A binder for this DUF427 domain-containing protein from Pseudomonadota faces a mixed chemical problem. The site combines aromatic side chains, which can be buried away from water, with acidic side chains and backbone groups, which need polar partners once covered.

Target sequence: MTHTAIWHGKVIAASDRTLEVGGYVYFPRESVQMELLTASARTADDLKCPHGVRFYDLADGGAVSKRAAWSYEAPQPAMKPVDHWIGFWEDVEIK

Starting nanobody (VHH): DVQLQASGGGSVQAGGSLRLSCVASQNIYSLRAMGWYRQVPGSQRERVALIFLDGIYYAGSVEGRFTISRDNAKNSIYLQMNNLKPEDSAVYYCRAYLNRAYWGQGTQVTVSS

Predicted starting complex, target first:
Amino acid sequence: MTHTAIWHGKVIAASDRTLEVGGYVYFPRESVQMELLTASARTADDLKCPHGVRFYDLADGGAVSKRAAWSYEAPQPAMKPVDHWIGFWEDVEIK
Amino acid sequence: DVQLQASGGGSVQAGGSLRLSCVASQNIYSLRAMGWYRQVPGSQRERVALIFLDGIYYAGSVEGRFTISRDNAKNSIYLQMNNLKPEDSAVYYCRAYLNRAYWGQGTQVTVSS
């Protein structure tokens, strides 16, 4: 599938090999400007996820969007197709 | 576009209950994330309750007192607020995410001691 992720007017990911799983769009990591992502502090709820969810903050200059991206980094079979791929939400627009 | 209409706010004494409603203009099954936020003047909006990634999440300050739910037949999400405290006074907003964030109009909740 083909998608673009836009954050504060900036293209932060673009790929023609995205996947939609469970109603969410996932980008291959190589298609994402990973330098904009910093791992968020893990919460108790994050630790309950059976797929090993990791949230990321988006930051560029003075703009910060906390926990605006996620990745399954120890996925069970249902999420293995998007193992270490990046999903976006919050103030990110997916086209 | 998704249109969201929040209602159900009002005035109540501490220890009381209120139920907020948010009606979506389209089928809520297609919405990827849904939640309730609140804001007091001069502060940022605070996330109160969220349905996201097949989970339900609450702010620590409301856990055990507030319950988010949805009624797919009515294209609605709700926030049941029990044992209300004066610090729960705020404008409450519903929010949904599909391909971007959509916000409802706020509904005022005022809790008097």
């Amino acid at each position: 599938m083909t998608h673009t992720a836009i954050w504060h007017g900036k293209v932060i990911a673009a790929s023609d090999r995205t996947l939609e799983v469970g109603g969410y769009v996932y980008f291959p990591r190589e298609s994402v400007q990973m330098e904009l992502l910093t791992a968020s502090a893990r919460t108790a709820d994050d630790l309950k996820c059976p797929h090993g969810v990791r949230f990321y903050d988006l930051a560029d200059g003075g703009a910060v969007s906390k926990r605006a991206a996620w990745s399954y980094e120890a996925p069970q079979p249902a999420m293995k197709p998007v193992d270490h791929w990046i999903g976006f939400w919050e103030d990110v627009e997916i086209k | 576009d998704v249109q969201l209409q929040a209602s159900g706010g009002g005035s109540v004494q501490a220890g009381g209950s209120l139920r907020l409603s948010c009606v979506a203009s389209q089928n809520i099954y297609s919405l990827r994330a849904m939640g309730w936020y609140r804001q007091v003047p001069g502060s940022q909006r605070e996330r109160v309750a969220l349905i996201f990634l097949d989970g339900i999440y609450y702010a620590g300050s409301v856990e055990g007192r507030f319950t988010i739910s949805r009624d797919n037949a009515k294209n609605s999400i709700y926030l049941q607020m029990n044992n209300l405290k004066p610090e729960d006074s705020a404008v409450y907003y519903c929010r949904a995410y599909l391909n971007r964030a959509y916000w409802g109009q706020g509904t005022q909740v005022t809790v008097s001691s």

Every structure and outcome here comes from computation, and no affinity has been measured. Numbering is sequential along each chain and follows no antibody scheme.

Initially, binder Ala33, Leu50, Phe52 and Tyr97 surround target Trp89, while binder Leu53 lies against target Tyr24 and Trp70. Binder Arg32 forms a salt bridge with target Glu20, as binder Arg47 and Arg95 do with target Glu90. Each candidate is built from and compared with the parent sequence, the best design so far.

## Candidate 1

Q: What do Phe52Leu in CDR2 and Tyr97Trp and Asn99His in CDR3 do together?

A: Computed binding goes down sharply, and the swaps are dropped. In the parent sequence, Phe52 touches target Tyr24, Phe55, Trp70 and Trp89, while Tyr97 and Asn99 hydrogen-bond to the target backbone. The candidate cannot be placed reliably, and no single swap can be blamed.

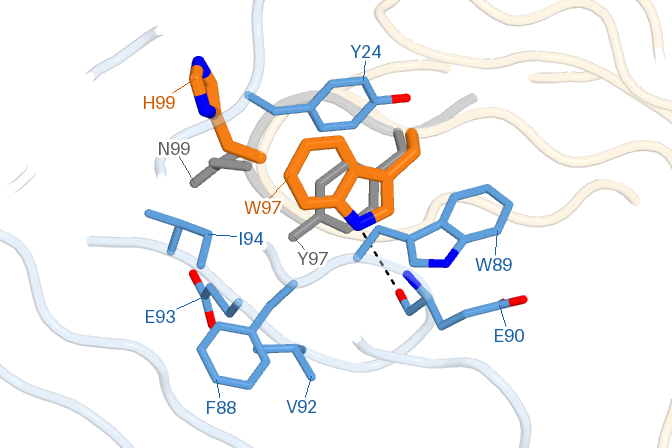
Tyr97Trp and Asn99His near target Trp89, Val92 and Ile94, with old side chains gray, new ones orange and target residues blue. Each close-up shows one of several predicted models, with close polar atoms joined by dashes; the text counts only contacts that most of the models share.

## Candidate 2

Q: How does Asn99Arg, a positive charge in CDR3, fare?

A: Predicted binding is essentially unchanged, so Asn99 stays. Arginine keeps the backbone hydrogen bond to target Ile94. It adds a salt bridge to target Glu20, a hydrogen bond to His3 and packing against Val25 and Ile94. However, binder Leu53 loses its backbone hydrogen bond to target Tyr24, which may offset these gains.

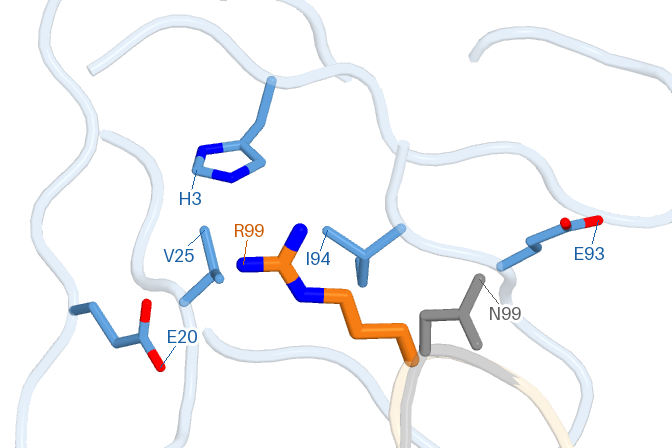
Asn99Arg with target His3, Glu20, Val25 and Ile94.

## Candidate 3

Q: What follows from Leu31Phe in CDR1?

A: This is a better predicted binder, and Phe31 enters the parent sequence. Neither leucine nor phenylalanine makes lasting contact with the target, so the contacts do not explain the gain.

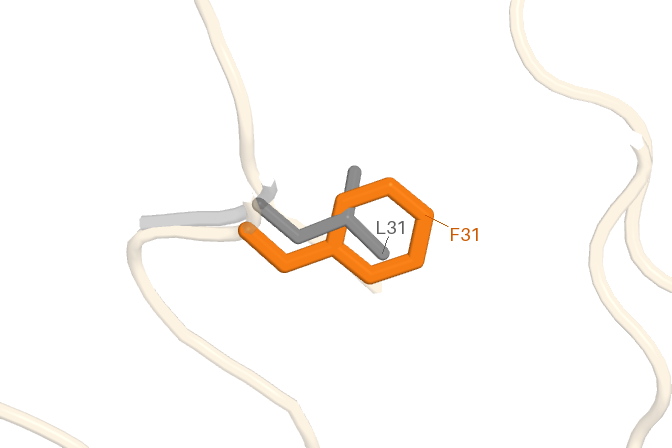
Leu31Phe, with no target residue near enough to draw.

## Candidate 4

Q: What happens when Tyr97His changes the ring in CDR3?

A: The modelled interaction gets much weaker, and Tyr97 is retained. Tyrosine rests against target Trp89 and Glu90 and hydrogen-bonds to the backbone of Val92. The shorter, more polar histidine probably cannot do both jobs, though there is no trustworthy structure to confirm this.

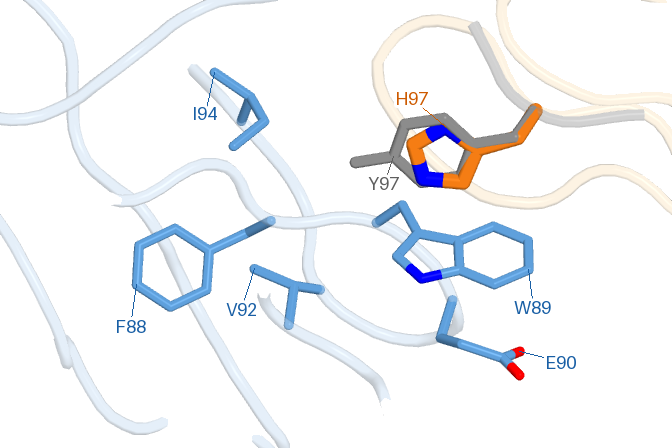
Tyr97His laid onto the parent's pose, near target Trp89, Glu90 and Val92.

## Candidate 5

Q: How does Asn99Asp, a negative charge in CDR3, fare?

A: It is expected to be a weaker binder and is set aside. The backbone hydrogen bond to target Ile94 survives, but the new carboxylate lies near target Glu93. Because the side chain hardly changes size, repulsion is the likely cost.

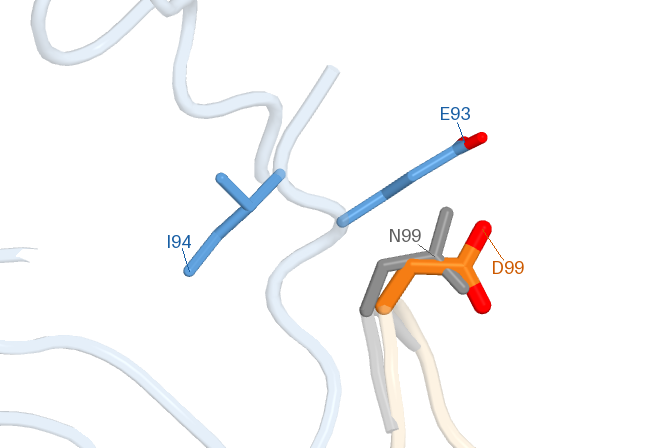
Asn99Asp beside target Glu93 and Ile94.

## Candidate 6

Q: What does Phe52Leu do by itself?

A: It is predicted to destabilize the complex greatly, so the parent sequence stands. Phenylalanine spans four target aromatics, and the smaller leucine plausibly covers them less well in this version of CDR2. No dependable binding arrangement emerges to show its contacts.

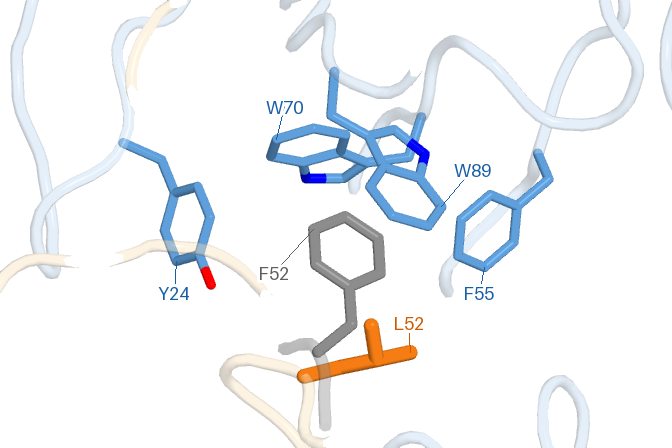
Phe52Leu laid onto the parent's pose, among target Tyr24, Phe55, Trp70 and Trp89.

## Candidate 7

Q: What if Phe52Leu comes with Asp54Gly and Gly55Leu, also in CDR2?

A: Computed binding goes up sharply, and all three swaps are carried forward. Leu52 reaches only Phe55 and Trp89 of the four target aromatics. Binder Leu55, however, lies against target Lys48 and Cys49, where glycine had no steady partner, and binder Tyr57 gains a hydrogen bond to target Asp46.

Position 54 makes no lasting contact before or after, but a flexible glycine there may let the loop settle differently. The shares of Asp54Gly and Gly55Leu cannot be separated. Evidently a swap that hurts alone can belong to a favorable combination.

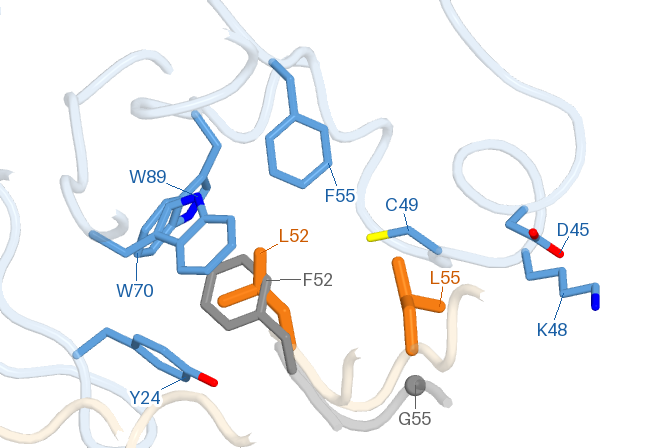
Phe52Leu and Gly55Leu with target Lys48, Cys49, Phe55 and Trp89.

## Candidate 8

Q: What is the effect of the nonpolar swap Asn99Val?

A: The modelled interaction stays about level, and Asn99 remains. Valine gives up a side-chain hydrogen bond to the backbone of target Ile94 but preserves the bond between the two backbones, which suggests that the side-chain amide contributes little.

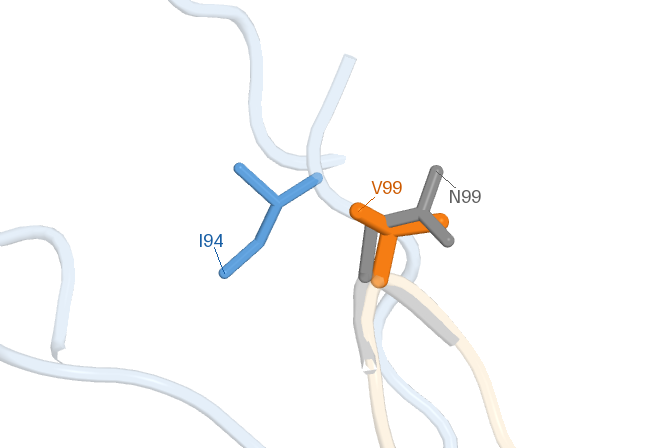
Asn99Val next to target Ile94.

## Candidate 9

Q: How does Ala33Asn in CDR1 compare?

A: It is a far poorer predicted binder and is discarded. Alanine's methyl group sits against target Trp89. A larger, polar amide may crowd that ring or be buried without a partner, but the candidate's placement is too uncertain to tell.

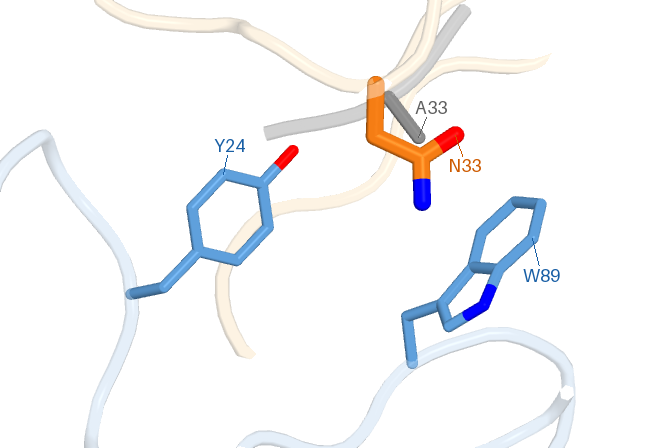
Ala33Asn near target Tyr24 and Trp89.

## Candidate 10

Q: What results from Ala33Arg in CDR1 with Leu52Ser and Tyr57Pro in CDR2?

A: Computed binding falls steeply, and none is kept. Binder Ala33 and Leu52 had covered target Trp89, and binder Tyr57 had met target Asp45 and Asp46. Arginine adds bulk and charge, serine removes nonpolar surface and proline restricts the backbone. Any could be responsible, and no reliable complex is available to inspect.

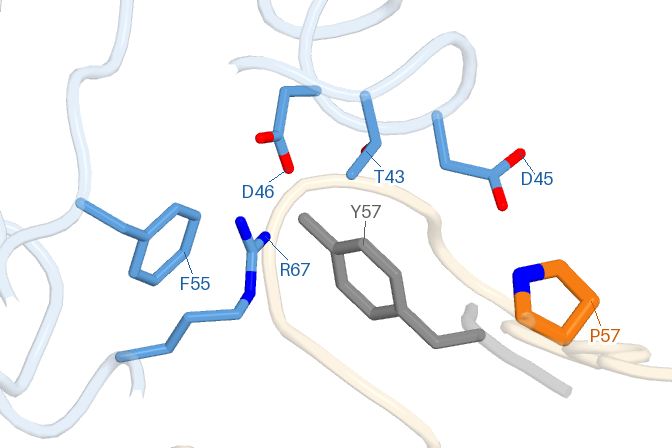
Tyr57Pro laid onto the parent's pose, near target Asp45, Asp46 and Phe55.

## Candidate 11

Q: How do Leu55Pro and Tyr57Asp in CDR2 combine with Asn99Arg?

A: The candidate is expected to be a much weaker binder, leaving the parent sequence unchanged. It finds no convincing placement. Proline may forfeit leucine's packing against target Lys48 and Cys49, and aspartate would face the acidic target Asp45 and Asp46. Asn99Arg was neutral in an earlier parent, so the CDR2 swaps are the likelier causes.

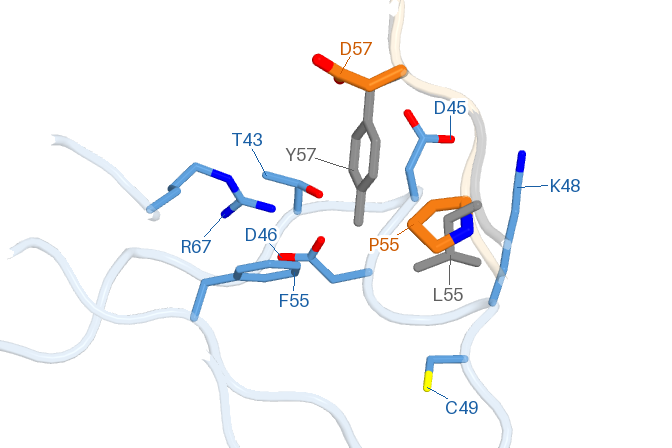
Tyr57Asp and Leu55Pro laid onto the parent's pose, near target Asp45, Asp46, Lys48 and Cys49.

## Candidate 12

Q: What do Ile56Leu and Tyr57Phe in CDR2 do alongside Arg95Lys in CDR3?

A: They are predicted to stabilize the complex, and all three join the parent sequence. Phe57 lacks the hydroxyl to bond with target Asp46, but keeps contact with Asp45 and adds target Phe55. Lys95 preserves arginine's salt bridge, packing and hydrogen bond with target Glu90. Position 56 still only grazes target Asp45.

In the binder framework, Tyr37 gains a hydrogen bond to target Glu90, while Arg47 gains one to the backbone of target Lys66 and now touches Trp89. The credit belongs to the swaps as a set.

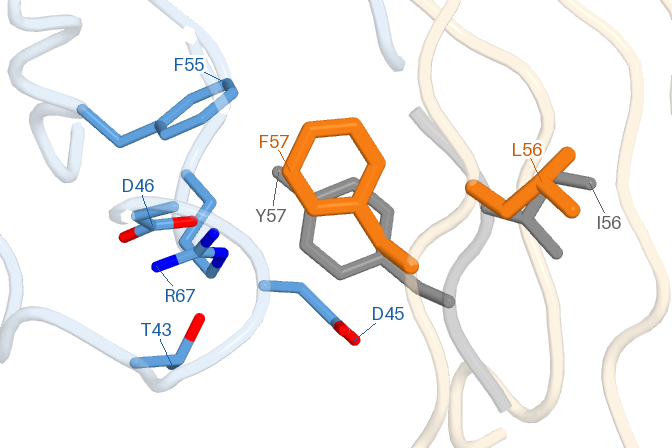
Tyr57Phe and Ile56Leu with target Asp45, Asp46 and Phe55.

## Candidate 13

Q: What follows from Leu53Ile and Phe57Tyr in CDR2, plus Asn99Ser?

A: The modelled interaction gets far weaker, so the swaps are rejected. Ile53 keeps leucine's contacts and adds target Val53 and Phe55, Tyr57 bonds to target Asp46, and Ser99 holds the backbone link to target Ile94. Yet three hydrogen bonds disappear, from binder Arg47, Tyr58 and Lys95 to target Lys66, Asp45 and Glu90 respectively. The local gains may come at the price of a shifted overall fit.

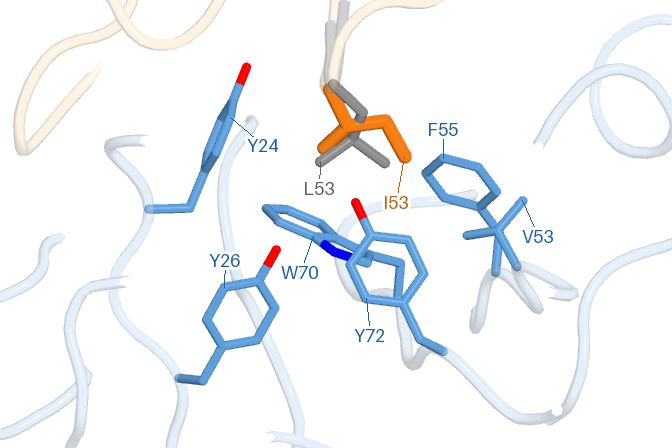
Leu53Ile among target Tyr24, Val53, Phe55 and Trp70.

## Candidate 14

Q: How does Leu50Gly in CDR2 fare with Arg100Tyr and Ala101Lys in CDR3?

A: This is a much poorer predicted binder and goes no further. In the parent sequence, Leu50 touches target Trp89, Arg100 lies along target Glu93 and Ala101 just brushes target Glu90. Uncovering the tryptophan or removing a positive charge near Glu93 could hurt, but without a credible structure or separate swaps the cause stays open.

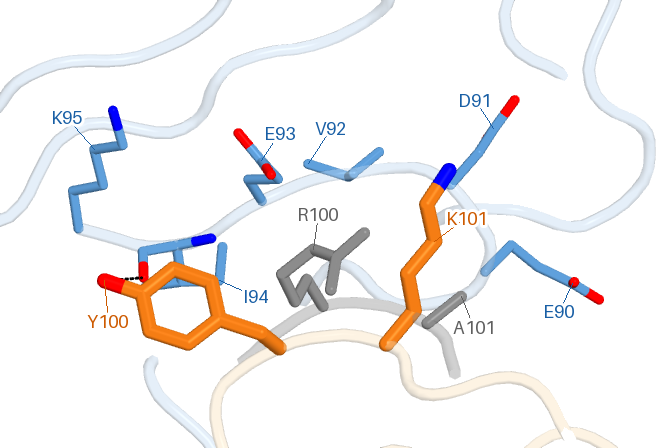
Arg100Tyr and Ala101Lys near target Glu90, Asp91 and Glu93.

## Candidate 15

Q: What does Phe57Tyr do alone?

A: Computed binding goes down, so Phe57 stays. Tyrosine still touches target Asp45 and Phe55 and adds a hydrogen bond to Asp46, while binder Arg32 gains contact with target Gly23. However, binder Leu52 loses contact with target Tyr24, and the backbone of binder Tyr58 loses its bond to target Asp45. Accommodating the hydroxyl may displace CDR2, costing more than the new bond returns.

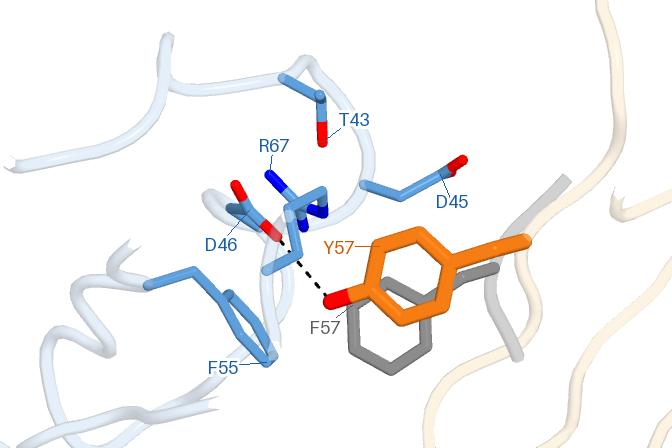
Phe57Tyr beside target Asp45, Asp46 and Phe55.

## Candidate 16

Q: What is the effect of Ala33Pro in CDR1?

A: It is predicted to destabilize the complex severely, and Ala33 is kept. Proline touches target Tyr24 as well as Trp89, and binder Phe31 now reaches target Gly23 and Tyr24. Meanwhile, binder Arg32 loses its salt bridge to target Glu20, along with its packing and backbone hydrogen bond to Tyr24. Proline's rigid ring probably reshapes the loop at its neighbor's expense.

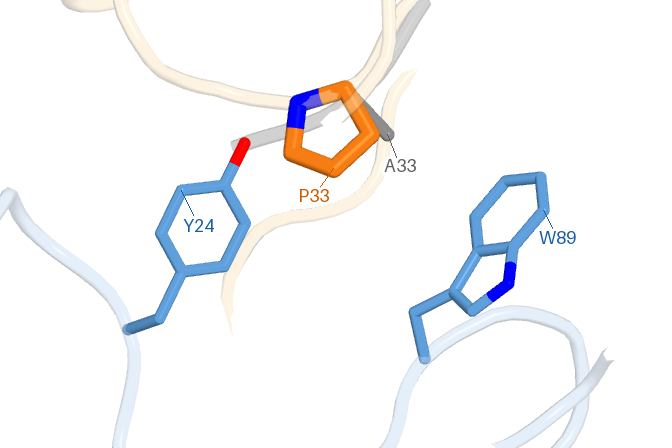
Ala33Pro with target Tyr24 and Trp89.

## What the target wants

The best design is candidate 12, a far better predicted binder than the start. It carries Leu31Phe, Phe52Leu, Asp54Gly, Gly55Leu, Ile56Leu, Tyr57Phe and Arg95Lys.

Final sequence: DVQLQASGGGSVQAGGSLRLSCVASQNIYSFRAMGWYRQVPGSQRERVALILLGLLFYAGSVEGRFTISRDNAKNSIYLQMNNLKPEDSAVYYCKAYLNRAYWGQGTQVTVSS

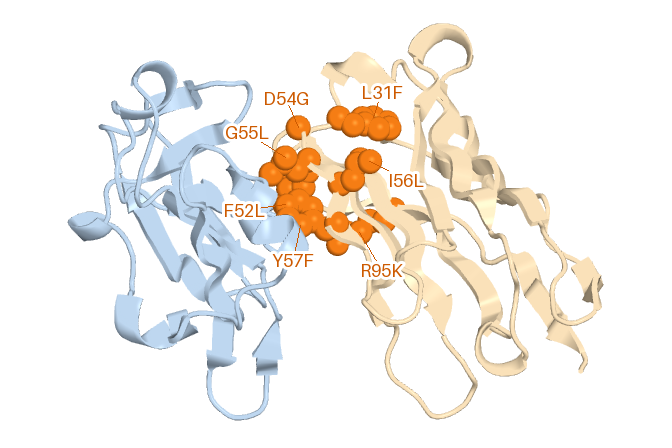
The final complex, with the target pale blue, the binder pale orange and side chains that differ from the start as orange spheres.

The predictions favor nonpolar cover for target Trp89 and its aromatic neighbors, supplied by a small Ala33, leucines at binder positions 50, 52 and 53, and Tyr97, whose hydroxyl also reaches the target backbone. Leu52 is favored only in company with Gly54 and Leu55, the latter extending the interface to target Lys48 and Cys49. In the final setting, binder position 57 prefers phenylalanine to tyrosine. Phe31 helps without a steady contact.

Around this core, the favored models pair positive charges with target acids: binder Arg32 with Glu20, and binder Arg47 and Lys95 with Glu90. Binder position 99 works mainly through its backbone and tolerates asparagine, arginine or valine.

The predictions argue against aspartate at binder position 99, histidine at 97, and asparagine or proline at 33. They also discourage gaining a local contact at the expense of existing backbone hydrogen bonds and salt bridges.